Interviewer: The target is RPR2 from Hepatospora eriocheir: MKKNNISVLEQINYLYKLAIKFPENKSFIKKIVNLTNHNQIKLGKLKRTICFKCNKVLILNKNLLMNYIKKESGFGLSRKCTECQSEKFYVFRNKK

The starting nanobody is: QVQLQESGGGLVQAGGSLRLSCAASGRTPSTYDMGWFRQAPGKEREFVAAIDSLFGIANYADSVKGRFTISRDNAKNTVYLQMNSLKPEDTAVYYCAAYREEDDGYGDIYWGQGTQVTVSS

Structure prediction before any mutation:
């Protein structure tokens, strides 16, 4: 059962490299999303680099804006996709 | 879980250069994005630069682009901020930060104690 997942993981890695190289092309991320859904694969850290609303790789200062800002919920980090205006806001939780 | 120790602050003339260091220790420092924030007296803490843990991509505030360079040495768990062409407006306490987005909608952040940078005209 792991043999098929290894090949799928290799395909995902290849598609991701293409998405970084050609960031305007949505088809690479769309294919990654389809492969992960069909094969029940978790992307882990790569999820931070993908806008799942518009199927683009997020590249800082091209289609990803990061800002340290205060909102009603507190201070935090805003990560905004400029293609679809989707925002994820991570309120800071001080550790220690 | 993560401890941060800054060094390299001081007094420098306008136009000069300074290099800040931040050594990270504790549990899996390499999994955290690392960066620098600064806070001038009477002002809110502001983002300066960060380097992400996944791709090693550097990000800069507009006010420092072209003058500051962040880099990371994973073998030493240390992040550096090279500050060139310093201006009096760069005067602030500089804080090293380690942060990671979590599933629960929060960003866990650890702060260093800060190092003073003073740029005189």
């Amino acid at each position: 059962m792991k043999k098929n997942n290894i090949s799928v993981l290799e395909q995902i890695n290849y598609l991701y490299k293409l998405a970084i190289k050609f960031p305007e092309n949505k088809s690479f991320i769309k294919k990654i999303v389809n492969l992960t859904n069909h094969n029940q694969i978790k992307l882990g850290k790569l999820k931070r680099t993908i806008c799942f609303k518009c199927n683009k790789v997020l590249i800082l200062n091209k289609n990803l804006l990061m800002n340290y800002i205060k909102k009603e919920s507190g201070f935090g980090l805003s990560r905004k996709c400029t293609e679809c205006q989707s925002e994820k806001f991570y309120v800071f939780r001080n550790k220690k | 879980q993560v401890q941060l120790q800054e060094s390299g602050g001081g007094l420098v003339q306008a136009g000069g250069s300074l290099r800040l260091s931040c050594a990270a220790s504790g549990r899996t420092p390499s999994t955290y994005d690392m960066g620098w924030f600064r806070q001038a007296p009477g002002k809110e803490r502001e983002f300066v630069a960060a380097i992400d843990s996944l791709f090693g991509i550097a990000n800069y505030a507009d006010s420092v682009k072209g003058r500051f360079t962040i880099s990371r040495d994973n073998a030493k768990n240390t992040v550096y901020l090279q500050m060139n062409s310093l201006k009096p407006e760069d005067t602030a306490v500089y804080y090293c930060a380690a942060y990671r987005e979590e599933d629960d909608g929060y960003g866990d952040i650890y702060w260093g104690q800060g190092t003073q940078v003073t740029v005189s005209s």

Designer: All structures and outcomes here are computed predictions, not measurements.

Interviewer: Numbering sequentially along each chain, binder G105 in CDR3 grazes target F89, Y90 and V91. Would G105A bind better or worse?

Designer: Neither; predicted binding is about the same. A105 gains a backbone hydrogen bond with target V91, and binder D104 switches its salt bridge from target R93 to K47. Glycine stays.

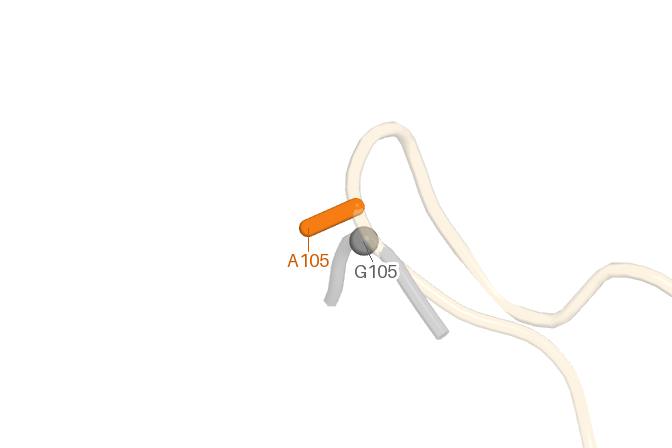
G105A, with no target residue near enough to draw; close-ups show old side chains gray, new ones orange and target residues blue. The close-ups each come from a single predicted structure, whose polar contacts are dashed; the description keeps to bonds found in a majority of the models.

Interviewer: Binder D108 forms a salt bridge with target R93 and rests against K95. Is D108V likely to reinforce the interaction?

Designer: No, it is predicted to leave it as is. Valine only brushes target F92 and K95, and binder I109 loses contacts, apparently at little cost. We keep aspartate.

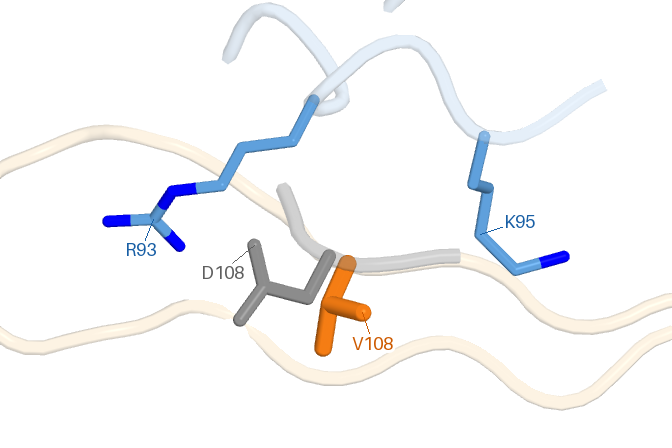
D108V beside target R93 and K95.

Interviewer: Binder I57 in CDR2 has no consistent target contact. How does I57Y stack up?

Designer: Ahead on predicted binding, so it becomes the baseline. The larger tyrosine reaches target L60, probably burying more hydrophobic surface.

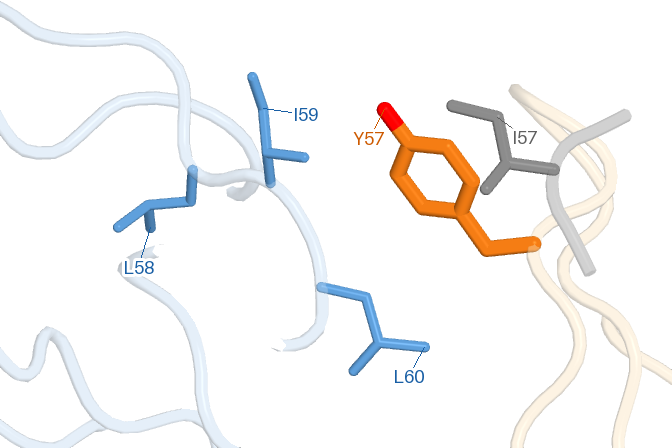
I57Y with target L58, I59 and L60.

Interviewer: In CDR3, binder Y106 lies against target V91 and R93. Is binding lost with Y106V?

Designer: Yes, predicted binding declines sharply. Valine touches target R93 but seems too short to cover V91 as well. Binder D104 also loses its salt bridge, and I109 its packing against target N94.

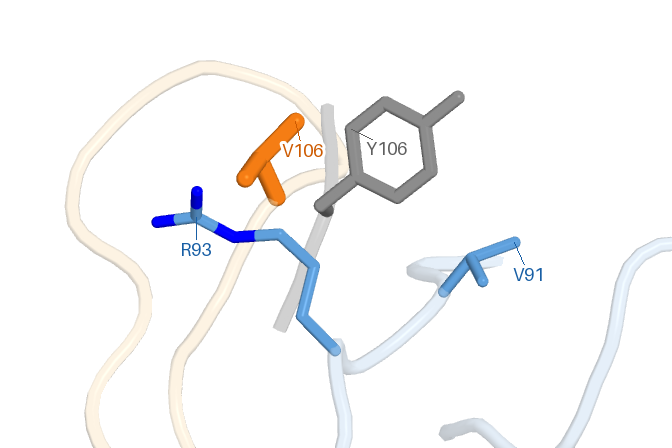
Y106V with target V91 and R93.

Interviewer: Binder I109 touches target F92 and N94, with backbone hydrogen bonds to R93 and K95. Would I109L bind better or worse?

Designer: Far worse, in the prediction. Only the target N94 contact disappears, and D108V loses that harmlessly, so contacts don't explain the drop. Isoleucine's beta branching may suit the extended backbone.

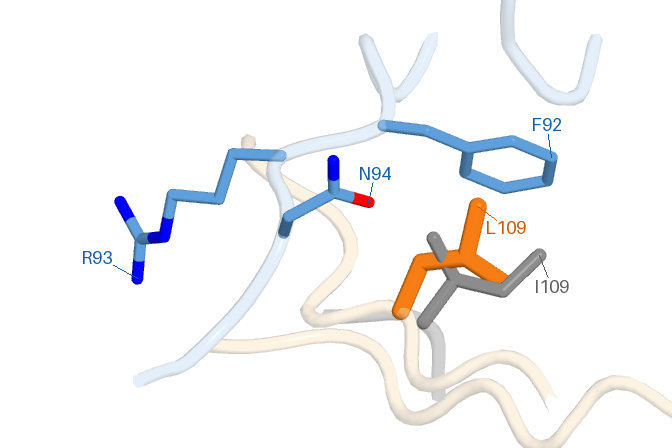
I109L beside target F92, R93 and N94.

Interviewer: Back at binder Y106, against target V91 and R93, is Y106F likely to reinforce the interaction?

Designer: No, expect it unchanged, so tyrosine stays. Phenylalanine keeps both contacts. Together with the valine result, this suggests that the ring matters and the hydroxyl is dispensable.

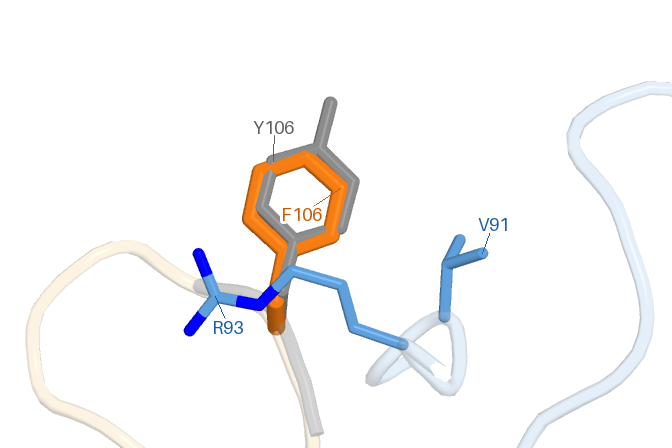
Y106F with target V91 and R93.

Interviewer: Binder E101 in CDR3 touches target Y90 and R48, forming a salt bridge with the latter. How does E101V compare?

Designer: It is predicted to come out ahead and becomes the baseline. Valine touches both and makes a backbone hydrogen bond to target R48. Binder L54 and F55 gain contacts with target T49 and V57, respectively, while binder D33 loses its bridge to target R48. Nonpolar packing may be worth more than charge here.

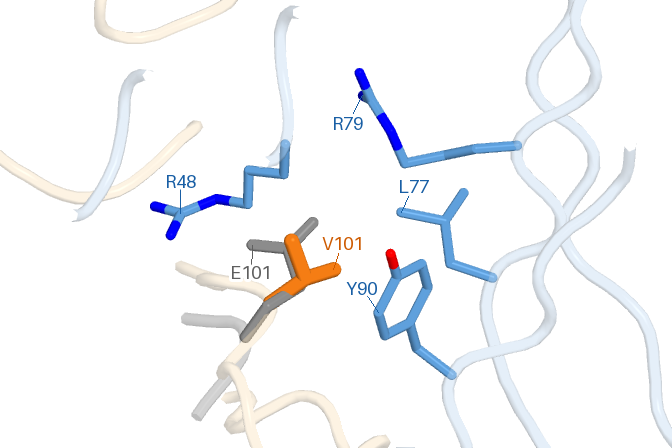
E101V among target R48, L77, R79 and Y90.

Interviewer: Binder V101 now has that hydrogen bond and packing. Is binding lost with V101P?

Designer: Yes, modelled binding declines. Proline still meets target R48 and Y90, but the hydrogen bond goes and binder F55 changes partners. The ring may constrain CDR3 unfavorably.

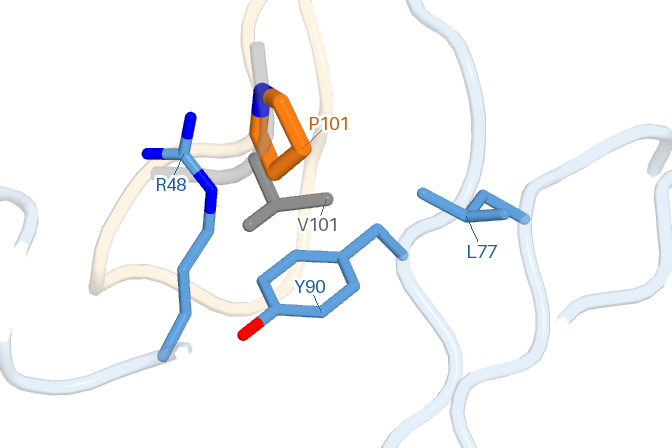
V101P with target R48, L77 and Y90.

Interviewer: Binder G107 pairs backbone to backbone with target V91 and R93. Would G107A bind better or worse?

Designer: About the same, by prediction. Alanine retains both hydrogen bonds and touches target F92, so a methyl group seems to fit without helping. Glycine stays.

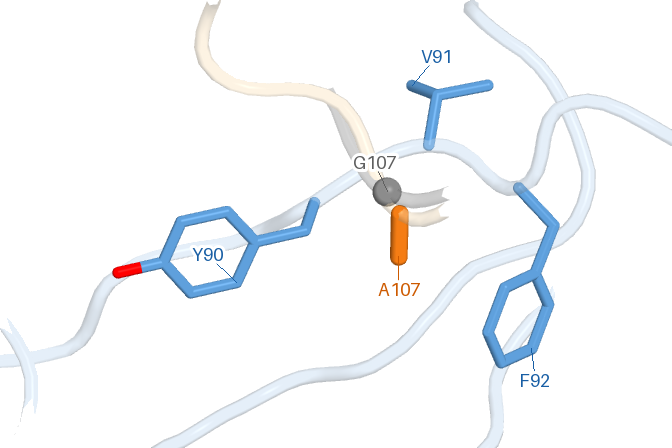
G107A beside target Y90, V91 and F92.

Interviewer: Binder E102 in CDR3 skims target Y90 and R93. Is E102R likely to reinforce the interaction?

Designer: No, computed binding holds steady, and glutamate stays. Arginine only grazes target Y90, while contacts gained and lost elsewhere may cancel.

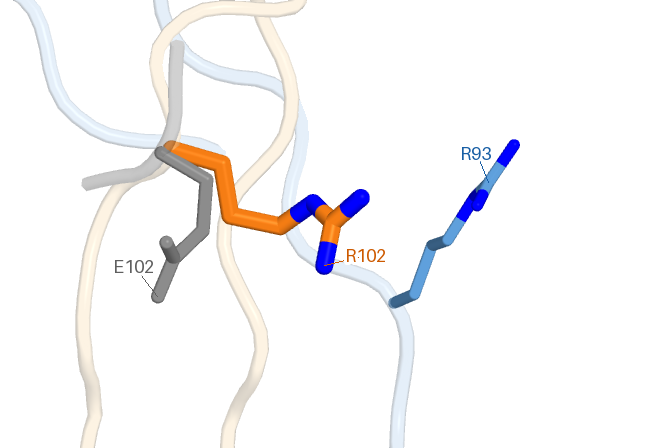
E102R near target R93.

Interviewer: Binder Y57 contacts target I59 and L60, binder A58 brushes target L60 and N61, and binder G105 grazes target F89 through V91. How does Y57S/A58N/G105W stack up?

Designer: Ahead in predicted binding, and all three swaps enter the baseline. Serine retains target L60, asparagine makes a backbone hydrogen bond to N61, and tryptophan pairs backbones with V91. Binder D104 trades target R93 for bridges to K47 and R48 and a hydrogen bond to K88, while binder V101 loses its hydrogen bond. The new polar network may help, but no single swap can be credited.

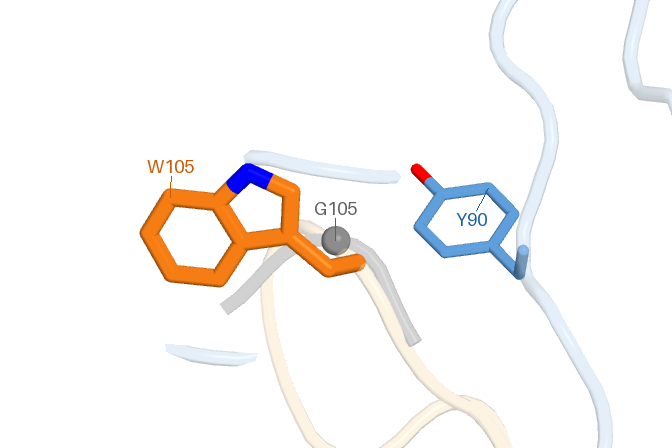
G105W, from the combined variant, with target Y90.

Interviewer: Binder Y110 in CDR3 rests against target K95 and K96. Is binding lost with Y110N?

Designer: Yes, predicted binding falls steeply. The variant cannot be placed reliably, so its contacts are unknown. Asparagine probably cannot replace a broad ring lying along the lysines' hydrocarbon stems.

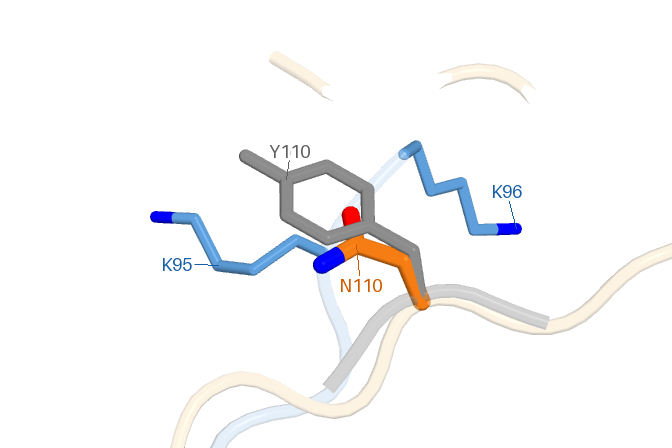
Y110N laid onto the earlier design's pose, with target K95 and K96.

Interviewer: Binder D104 has those bridges to target K47 and R48, plus a backbone hydrogen bond to K88. Would D104N bind better or worse?

Designer: Far worse, as modelled. Asparagine loses all of these and merely skims the surface. Since its size is similar, the missing negative charge is the likely cause.

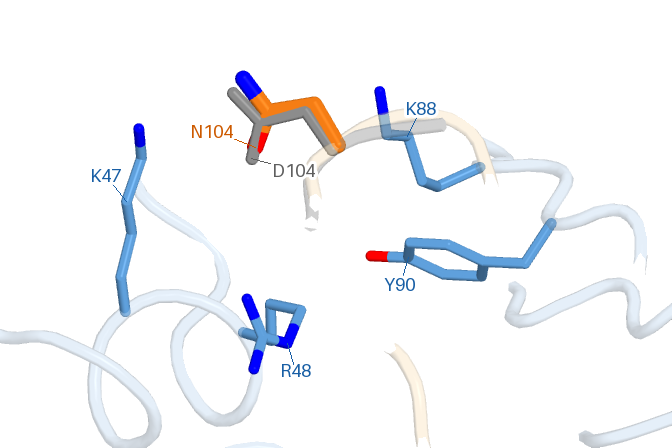
D104N among target K47, R48, K88 and Y90.

Interviewer: Binder V101 still touches target R48 and Y90. Is V101P likely to reinforce the interaction on this baseline?

Designer: No, it is predicted to undermine it severely. Proline keeps that packing, but binder N58 loses its hydrogen bond, D104 its bridge to target R48, and binder W111 its contact with target F75. Valine's hydrogen bond is already absent, so loop distortion better fits both proline results.

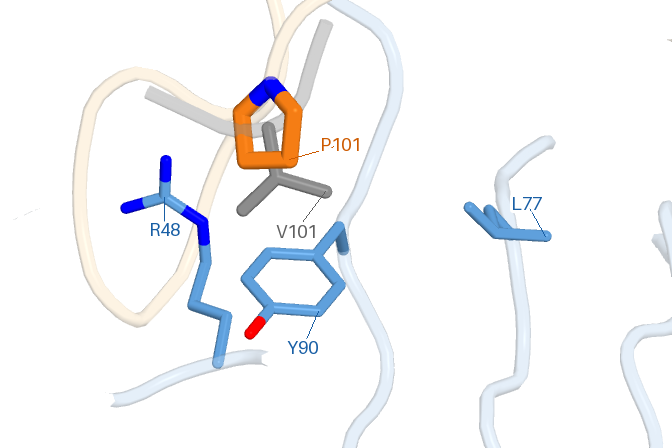
V101P beside target R48, L77 and Y90.

Interviewer: Binder E102 now grazes target R48 and R93. How does E102R compare here?

Designer: Behind the baseline, by prediction. Arginine finds no steady partner. Despite added CDR2 packing, binder N58 loses its hydrogen bond and D104 its bridge to target R48. The earlier baseline has neither to lose, which may explain its tolerance.

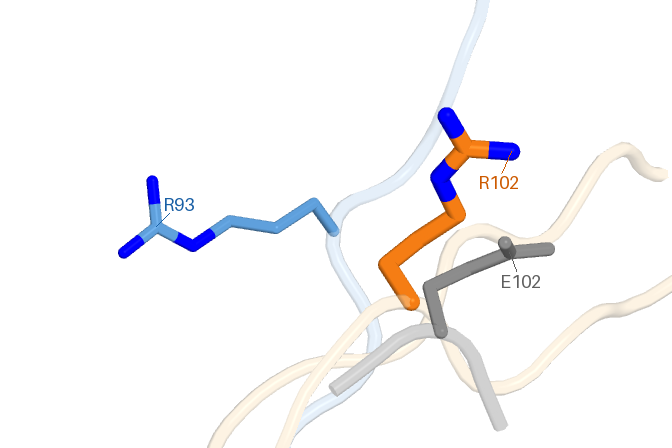
E102R with target R93.

Interviewer: Binder Y99 in CDR3 hydrogen-bonds to target Y68 and nestles against Y68 and F92. Is binding lost with Y99L?

Designer: Yes, it is expected to decline. Leucine retains only target F92, and binder F37 also loses target Y68. New contacts elsewhere apparently cannot make up for the disrupted aromatic cluster.

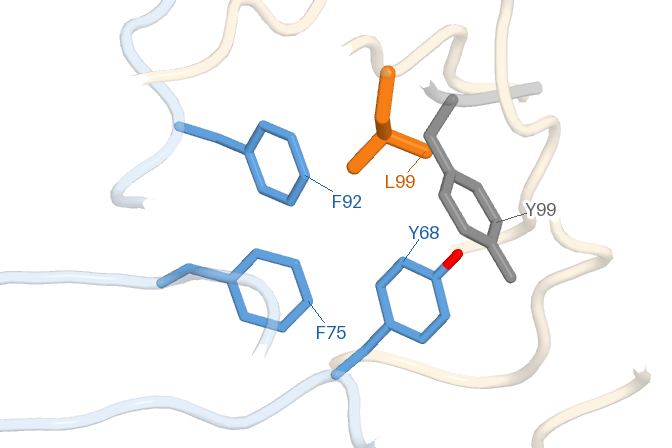
Y99L among target Y68, F75 and F92.

Interviewer: Binder T31 in CDR1 has no regular target partner. Would T31D bind better or worse?

Designer: Neither, in the prediction. Aspartate forms a salt bridge with target K45, perhaps too exposed to water to add much. Threonine stays.

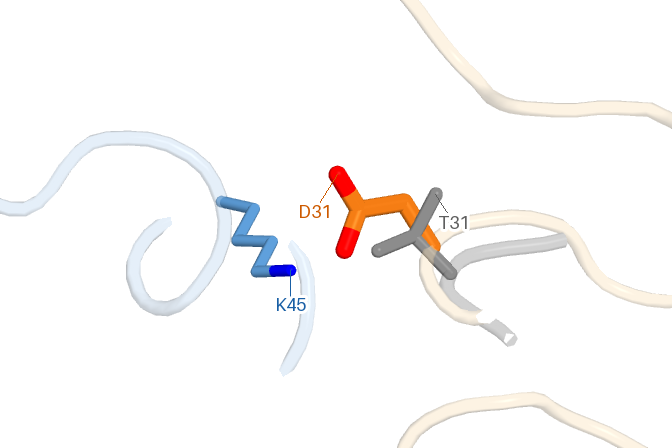
T31D near target K45.

Interviewer: Binder L54 and S57 touch target T49 and L60, respectively, and binder W105 pairs backbones with target V91. Is L54I/S57Y/W105G likely to reinforce the interaction?

Designer: No, it is predicted to weaken it. Isoleucine adds target K45 and tyrosine adds I59, but glycine loses the V91 bond. Binder N58 loses its hydrogen bond and D104 both bridges. Those losses probably outweigh the gains, though no swap is isolated.

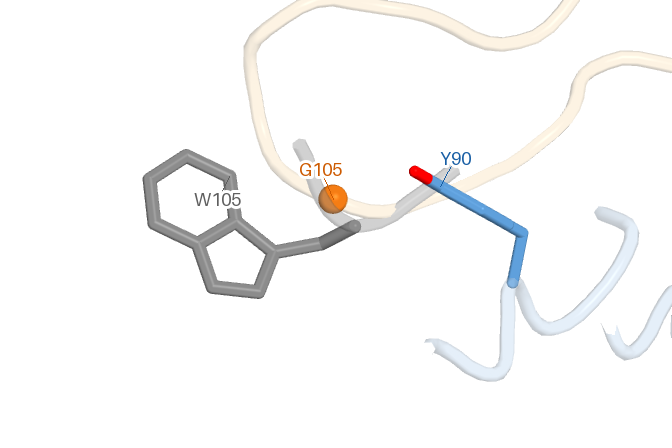
W105G, from the combined variant, with target Y90.

Interviewer: Which design is best overall?

Designer: The one carrying I57S/A58N/E101V/G105W, predicted to bind far better than the start, with a confidently modelled interface: QVQLQESGGGLVQAGGSLRLSCAASGRTPSTYDMGWFRQAPGKEREFVAAIDSLFGSNNYADSVKGRFTISRDNAKNTVYLQMNSLKPEDTAVYYCAAYRVEDDWYGDIYWGQGTQVTVSS

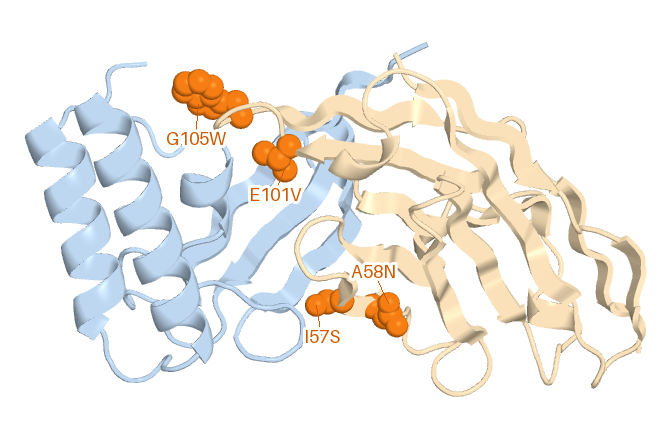
The final complex, with the target pale blue, the binder pale orange and side chains changed from the start as orange spheres.

Interviewer: What does this target want from a binder?

Designer: The predictions favor a CDR3 whose backbone pairs with target V91, R93 and K95. On the binder, they favor an aromatic ring at 106, isoleucine at 109, tyrosines at 99 and 110, compact nonpolar valine at 101, and a negative charge at 104 facing target K47 and R48. Binder S57, N58 and W105 are supported as a set, while framework F37, F47 and W111 cover the target's aromatic Y68 and F75 patch.

They argue against proline at binder 101, leucine at 109, neutralizing 104, removing the rings at 99, 106 or 110, and arginine at 102 in the final design. An added contact alone, as at binder 31 or 107, need not improve predicted binding.